# Designing a minibinder against the methyltransferase RlmH

The surface this binder covers is a hydrophobic patch formed by target helices and an adjoining loop, with charged and polar side chains around its rim. The target is ribosomal RNA large subunit methyltransferase H from Candidatus Kaiserbacteria, and the 72-residue binder meets it mainly through two helices.

Target sequence: MQLHFMFGGGRFDADAAALGSDYEKRLARTEKVTIQLITSKEKDAVRRRDDESAKMLKAISDDDFVIVFDERGMRYTSEKFAQILSRAEANSMRVICIVGGAYGINDAVRSRANVLIAFGDMIFPHDLARIMVLEQAYRARSIASGSKYHHAG

Starting binder: SSSSSSLLSEDVYEAMIEAIAVYLRRSASSGSSVSPRERNRTLIRLLRVYNDANDDPSKLPELEAMMAELRQ

In silico complex, binder last:
């Protein structure tokens, strides 16, 4: 399937970059994977959040299936997340996974989301959150692909 | 289950998430000497060991020890 990741803010911290690349490579073995960094020059927290959010929305097509990772979302098991991705694949949709920058995303992005997901009650550092999203996508696709491969054999 | 091949269980993942949350709360508290950069390095290393344990089950004791250390 097509998986597109939109990450608010700049590049990964050096310590995180290698691990993020490893998950991207793992996903790319079976999926069409792209990562887009959405940055802003705004210094004010609210203006930066809104500028990043507006740039994200501009890059989304009407046919995209949008998953936003945000503390206001629901908690999903890896199995439920795998089911969500498999349904999007069955409908030939590009899936966009969004993680906000340091100041999060705004309500316009939340309203565009087809699914809003939280890892838990804590706000995670955004480099950690980016890696966790990549890992969860890999786990979810491994769950789905493992089932398909076993049936094909 | 055929869908979960060599991946670590959901229980291990949930335990890792909880350990991270505990560590974040503690490292943000007064009395902590851990800088944000040091905190992030520790958490990135945890995720690396977690990733390795998905490929190599002999790494699971190391992951569990790290999670226990984060909770103390």
């Amino acid at each position: 399937m097509q998986l597109h990741f939109m990450f608010g803010g700049g590049r990964f911290d050096a310590d995180a970059a290698a691990l993020g690349s490893d998950y991207e490579k793992r996903l790319a073995r079976t999926e069409k994977v792209t990562i887009q960094l959405i940055t802003s020059k705004e210094k004010d927290a609210v203006r930066r959040r809104d500028d990043e959010s507006a740039k994200m929305l501009k890059a989304i097509s009407d046919d995209d299936f949008v998953i936003v990772f945000d503390e206001r979302g629901m908690r999903y098991t890896s199995e439920k997340f795998a089911q969500i991705l498999s349904r999007a694949e069955a409908n030939s949709m590009r899936v966009i996974c969004i993680v906000g920058g340091a100041y999060g995303i705004n309500d316009a992005v939340r309203s565009r989301a087809n699914v809003l997901i939280a890892f838990g009650d804590m706000i995670f550092p955004h480099d950690l959150a980016r890696i966790m999203v990549l890992e969860q996508a890999y786990r979810a696709r491994s769950i789905a692909s493992g089932s398909k491969y076993h049936h094909a054999g | 289950s055929s869908s979960s091949s060599s991946l670590l269980s959901e229980d291990v993942y949930e335990a890792m998430i909880e350990a991270i949350a505990v560590y974040l709360r503690r490292s943000a508290s007064s009395g902590s000497s851990v800088s944000p950069r040091e905190r992030n390095r520790t958490l990135i290393r945890l995720l690396r060991v977690y990733n390795d344990a998905n490929d190599d089950p002999s790494k699971l004791p190391e992951l569990e020890a790290m999670m226990a250390e984060l909770r103390q």

All structures and binding effects here are predicted by computation, not measured in a lab. Each design is made from the best one so far, the template, and compared with it. Residues belong to the binder unless I assign them to the target.

## Contacts along both helices

The first design, Y13F with I44G, renders the binder far less sticky in the prediction, with no reliable placement on the target. In the template, Y13 in helix 1 rests against target Q136, and I44 in helix 2 against target A16 and L128. Glycine removes hydrophobic bulk and tends to weaken helices, but the missing tyrosine hydroxyl could also matter. Both swaps are dropped.

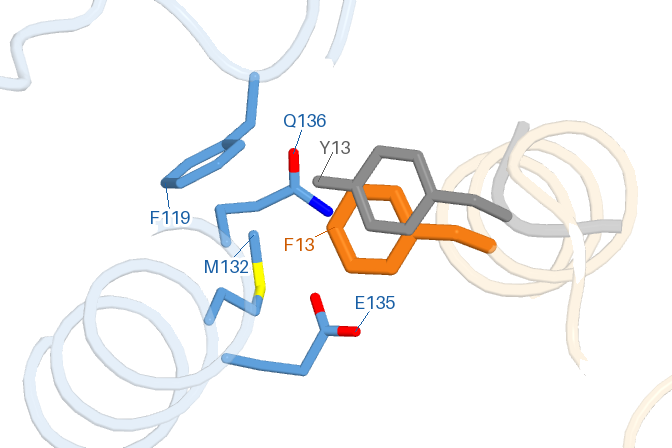
Y13F with target F119, M132, E135 and Q136, showing the old side chain in gray, the new in orange and target residues in blue. Throughout, dashed lines are the polar contacts of just the one model drawn; a bond that most other predictions lack is treated as absent in the text.

E10Q with N54M leaves predicted binding potency about the same. Position 10, in helix 1, trades its hydrogen bonds with target S78 for one with target R139. Position 54, in helix 2, gives up its own bond to target R139 and lies against target Y23, R26 and Y138. Gains and losses may cancel, and the template stays.

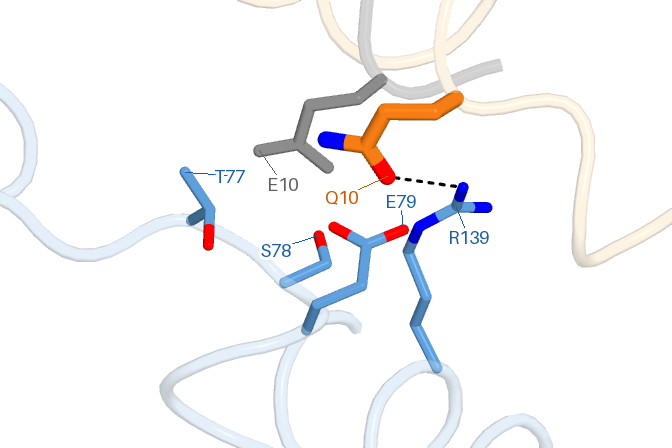
E10Q with target T77, S78, E79 and R139.

Modeling suggests that with A21E the binder gains affinity. The alanine in helix 1 only grazes target M122. Glutamate reaches target G120, M122 and F124 and hydrogen-bonds to the backbone of target D121 and M122, while L24 also picks up target M122. A carboxylate suits exposed backbone NH groups, which probably outweighs repulsion from target D121. This becomes the template.

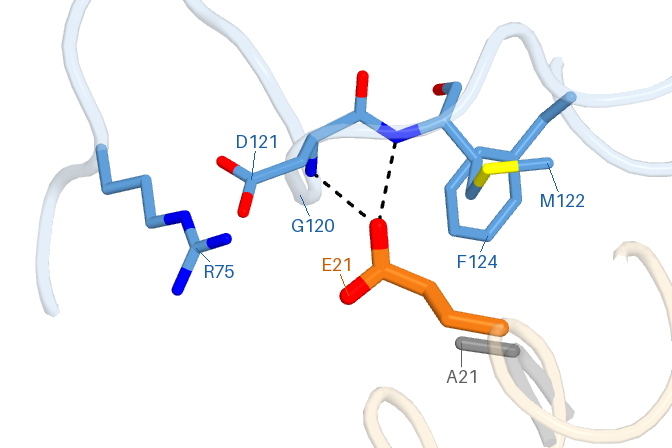
A21E with target R75, G120, D121, M122 and F124.

Think of L8M with N40F as roughly neutral for predicted binding. M8, in the loop before helix 1, adds a backbone hydrogen bond to target R139. Position 40, in helix 2, leaves target P125 for target D13, A16, D127 and L128, and R37 gains salt bridges. However, I44 loses target L128, so the ring may partly just displace a neighbor. Neither swap is kept.

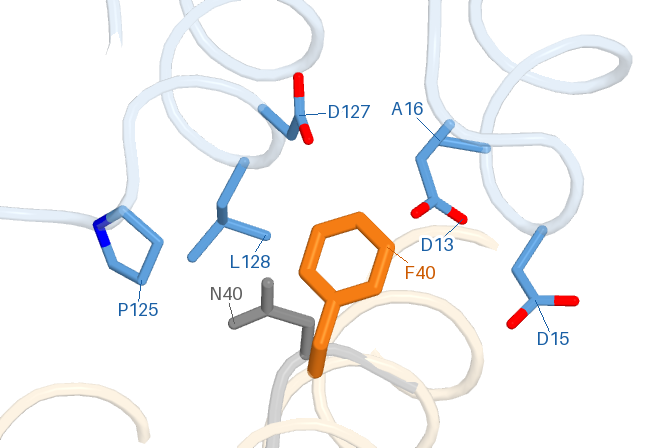
N40F with target D13, D15, A16, P125, D127 and L128.

## The hydrophobic patch and its borders

L7Q with L47A makes the modeled binder stickier. Loop position 7 has no lasting target contact before or after. L47, in helix 2, sits against target L128, I131 and M132, whereas alanine only brushes the patch. Meanwhile, Y13 and I17 gain target M132, and I20 gains target L128. The smaller residue may let helix 1 settle in, though neither swap is tested alone. Both go into the template.

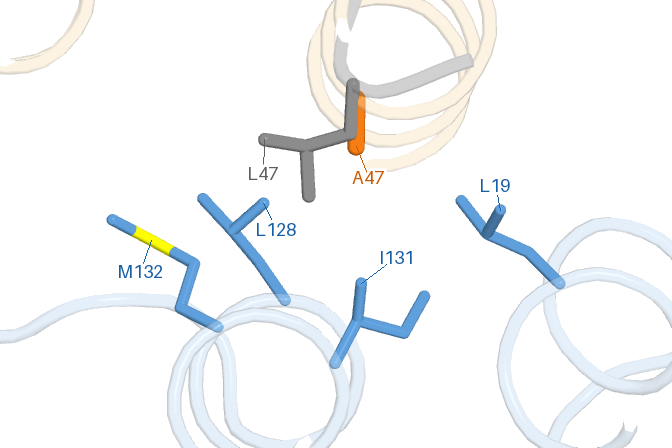
L47A with target L19, L128, I131 and M132.

E21R renders the binder far less potent at binding, by prediction. The glutamate's grip on the target loop disappears, arginine finds no stable partner, and the binder adopts a different pose. Target D121 might seem to invite a positive charge, but arginine cannot accept hydrogen bonds from backbone NH groups, which likely matters more. E21 stays.

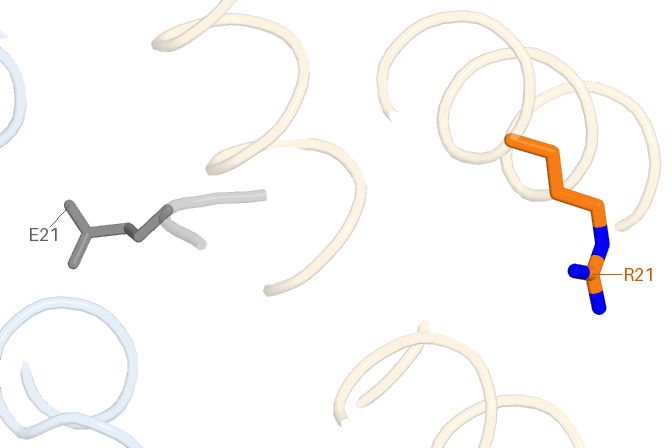
E21R, with the old binder laid onto the new pose and no target residue near enough to draw.

With E10Y and E21L, modeling suggests a large loss of affinity and gives no trustworthy pose. The template hydrogen-bonds to target S78 through E10 and to the target loop through E21. Leucine's side chain cannot make such bonds, and tyrosine may fit poorly. Their separate effects are unknown, and both are discarded.

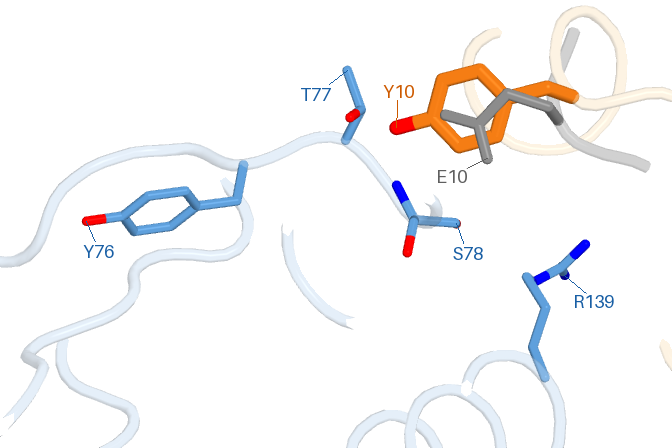
E10Y laid onto the earlier design's pose, with target Y76, T77, S78 and R139.

Think of Y50L as a predicted downgrade. The tyrosine in helix 2 lies against target E135 and hydrogen-bonds to target R139, while leucine hardly reaches either. This charged spot seems to prefer a long side chain with a polar tip. A salt bridge from R25 to target D121 also goes, and Y50 is retained.

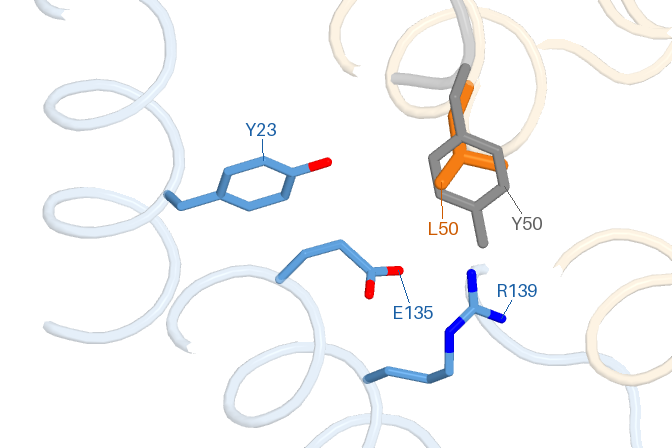
Y50L with target Y23, E135 and R139.

I44P leaves the binder far less sticky in the model, with no dependable docking position. Isoleucine fits against target D15, A16, D127 and L128. Proline lacks the backbone NH that a helix needs, so it probably distorts helix 2 as well as giving up that fit. The template is unchanged.

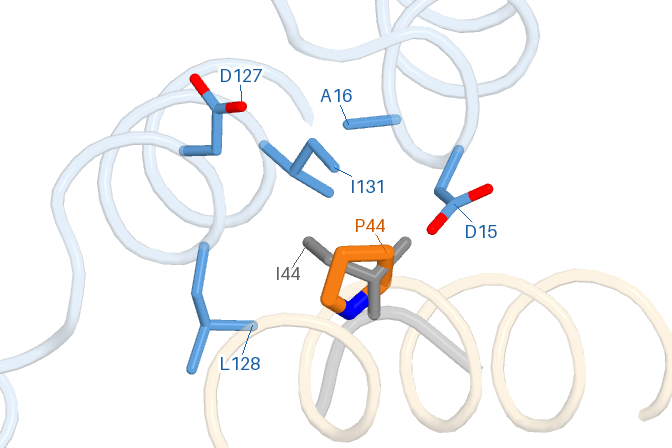
I44P laid onto the earlier design's pose, with target D15, A16, D127, L128 and I131.

## The polar rim

E10D with Y13L lowers predicted binding potency. The shorter aspartate still hydrogen-bonds to target S78, but loses the backbone bond and sits near the like charge of target E79. Leucine only skims target S78 and Q136, where tyrosine covered target M132 and Q136. I20 loses target M132 too. Reduced reach at either position could explain the drop, and neither swap is kept.

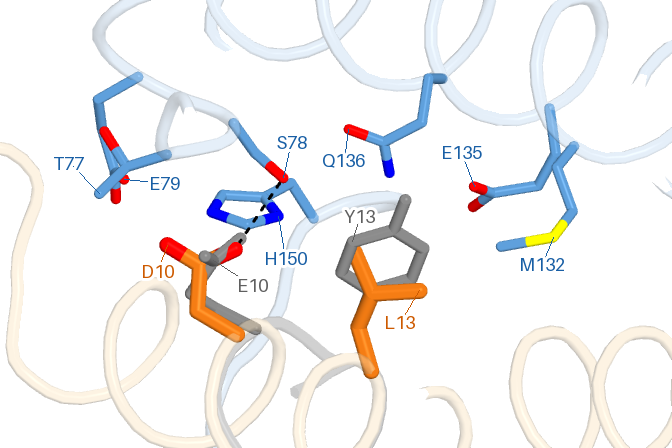
E10D and Y13L with target T77, S78, E79, M132, E135, Q136 and H150.

Modeling suggests that N51R gains the binder affinity. The asparagine in helix 2 touches target L19 and Y23 and hydrogen-bonds to target D22, Y23 and R26. Arginine lies along target L19, Y23 and R26 and forms a salt bridge with target D22. That pairing and the long side chain apparently outweigh the lost hydrogen bonds and the nearby positive charge of target R26. R51 joins the template.

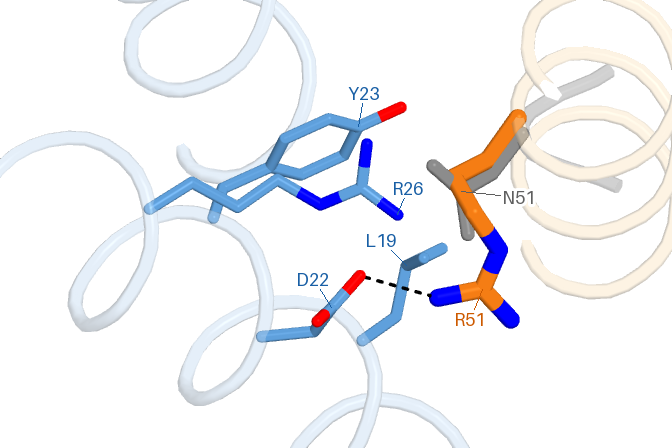
N51R with target L19, D22, Y23 and R26.

## Around the target loop and its neighboring helices

Think of E21Q with L24P as a downgrade to computed binding. Glutamine keeps the backbone hydrogen bonds to target D121 and M122 but has less contact with the loop. Proline abandons L24's contacts with target M122, F124 and P125, and both I17 and I20 lose target M132. A disturbed helix 1 is a plausible cause, although the glutamine may contribute. Both swaps are set aside.

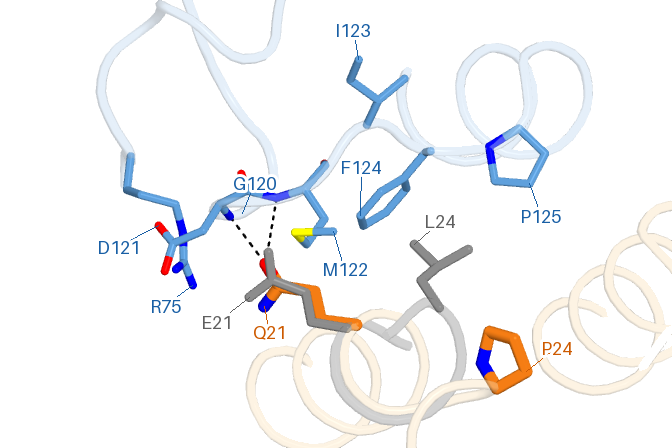
E21Q and L24P with target R75, G120, D121, M122, I123, F124 and P125.

I44Y renders the binder no more or less sticky, as far as the prediction can tell. Tyrosine keeps contact with target A16, D127 and L128 and extends to target D13 and D15. Elsewhere, R48 gains target L19 while Y13 loses target M132. There seems to be room for a ring but little reward, so I44 remains.

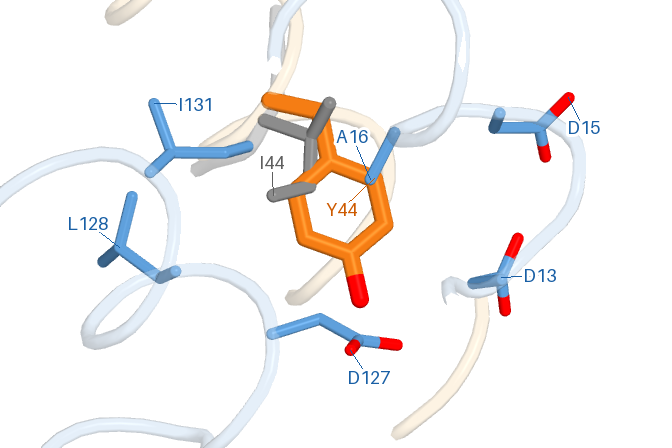
I44Y with target D13, D15, A16, D127, L128 and I131.

R25Q leaves the binder about as potent in modeled binding. Both side chains rest against target M122 from helix 1, which suggests that the positive charge adds little in this template. R25 stays.

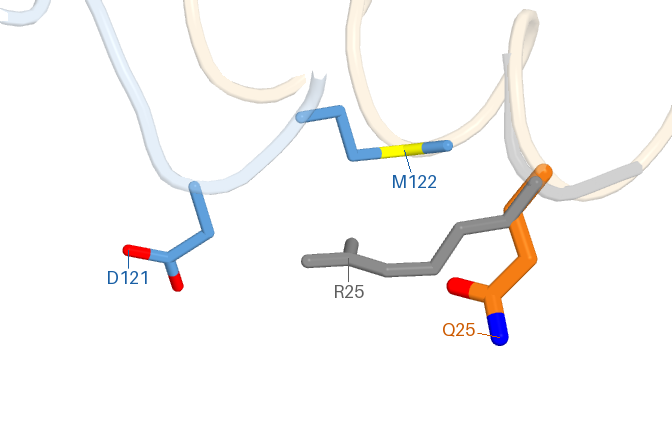
R25Q with target D121 and M122.

With Q7L and L24M, modeling suggests the binder retains its affinity. Position 7 still makes no persistent contact. Methionine covers target M122, F124 and P125 as leucine does, presumably because it is similarly sized and nonpolar, though I20 loses target M132. The template holds.

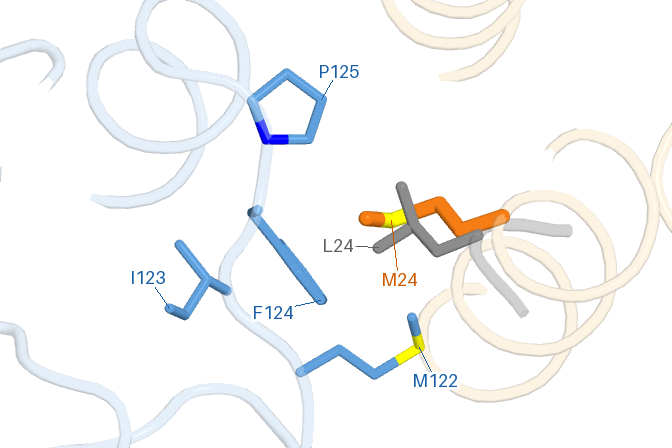
L24M with target M122, I123, F124 and P125.

Think of L24D as a large predicted downgrade. Aspartate holds none of leucine's contacts with target M122, F124 and P125, likely because burying a charge against these nonpolar residues is costly. The pose shifts, loosening E10's hold on target S78 and taking I17 off target M132. New contacts with target F119 and H151 do not compensate, and the swap is dropped.

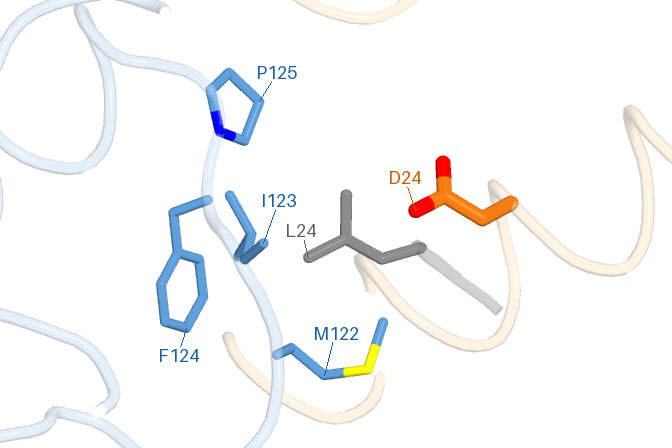
L24D with target M122, I123, F124 and P125.

## The whole interface

The best design carries L7Q, A21E, L47A and N51R. It is predicted to bind far better than the start, with a confidently modeled interface.

Final binder: SSSSSSQLSEDVYEAMIEAIEVYLRRSASSGSSVSPRERNRTLIRLARVYRDANDDPSKLPELEAMMAELRQ

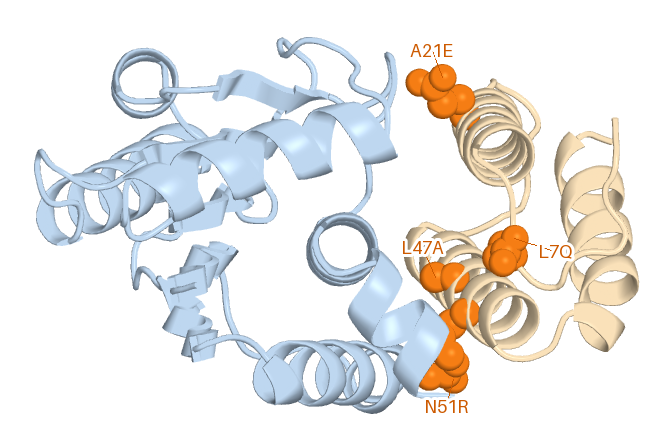
The final complex, with the target pale blue, the binder pale orange and side chains that differ from the start as orange spheres.

The predictions favor a nonpolar center, with I17, I20, L24, L43 and I44 covering target F124, P125, L128 and M132, and Y13 alongside. Methionine appears acceptable at 24, as does tyrosine at 44. Alanine is favored at 47, with the caveat that it arrived alongside L7Q.

Around that center, they favor glutamate at 21 for the target loop's backbone, arginine at 51 for target D22, and tyrosine at 50 for target E135 and R139. E10 bonds to target S78, although a design with glutamine there does about as well. Positions 7 and 25 look tolerant.

They argue against proline in the contacting helices, aspartate at 24, arginine at 21 and leucine at 50. They also call for caution with glycine at 44 or shorter side chains at 10 and 13, each tested only alongside another swap.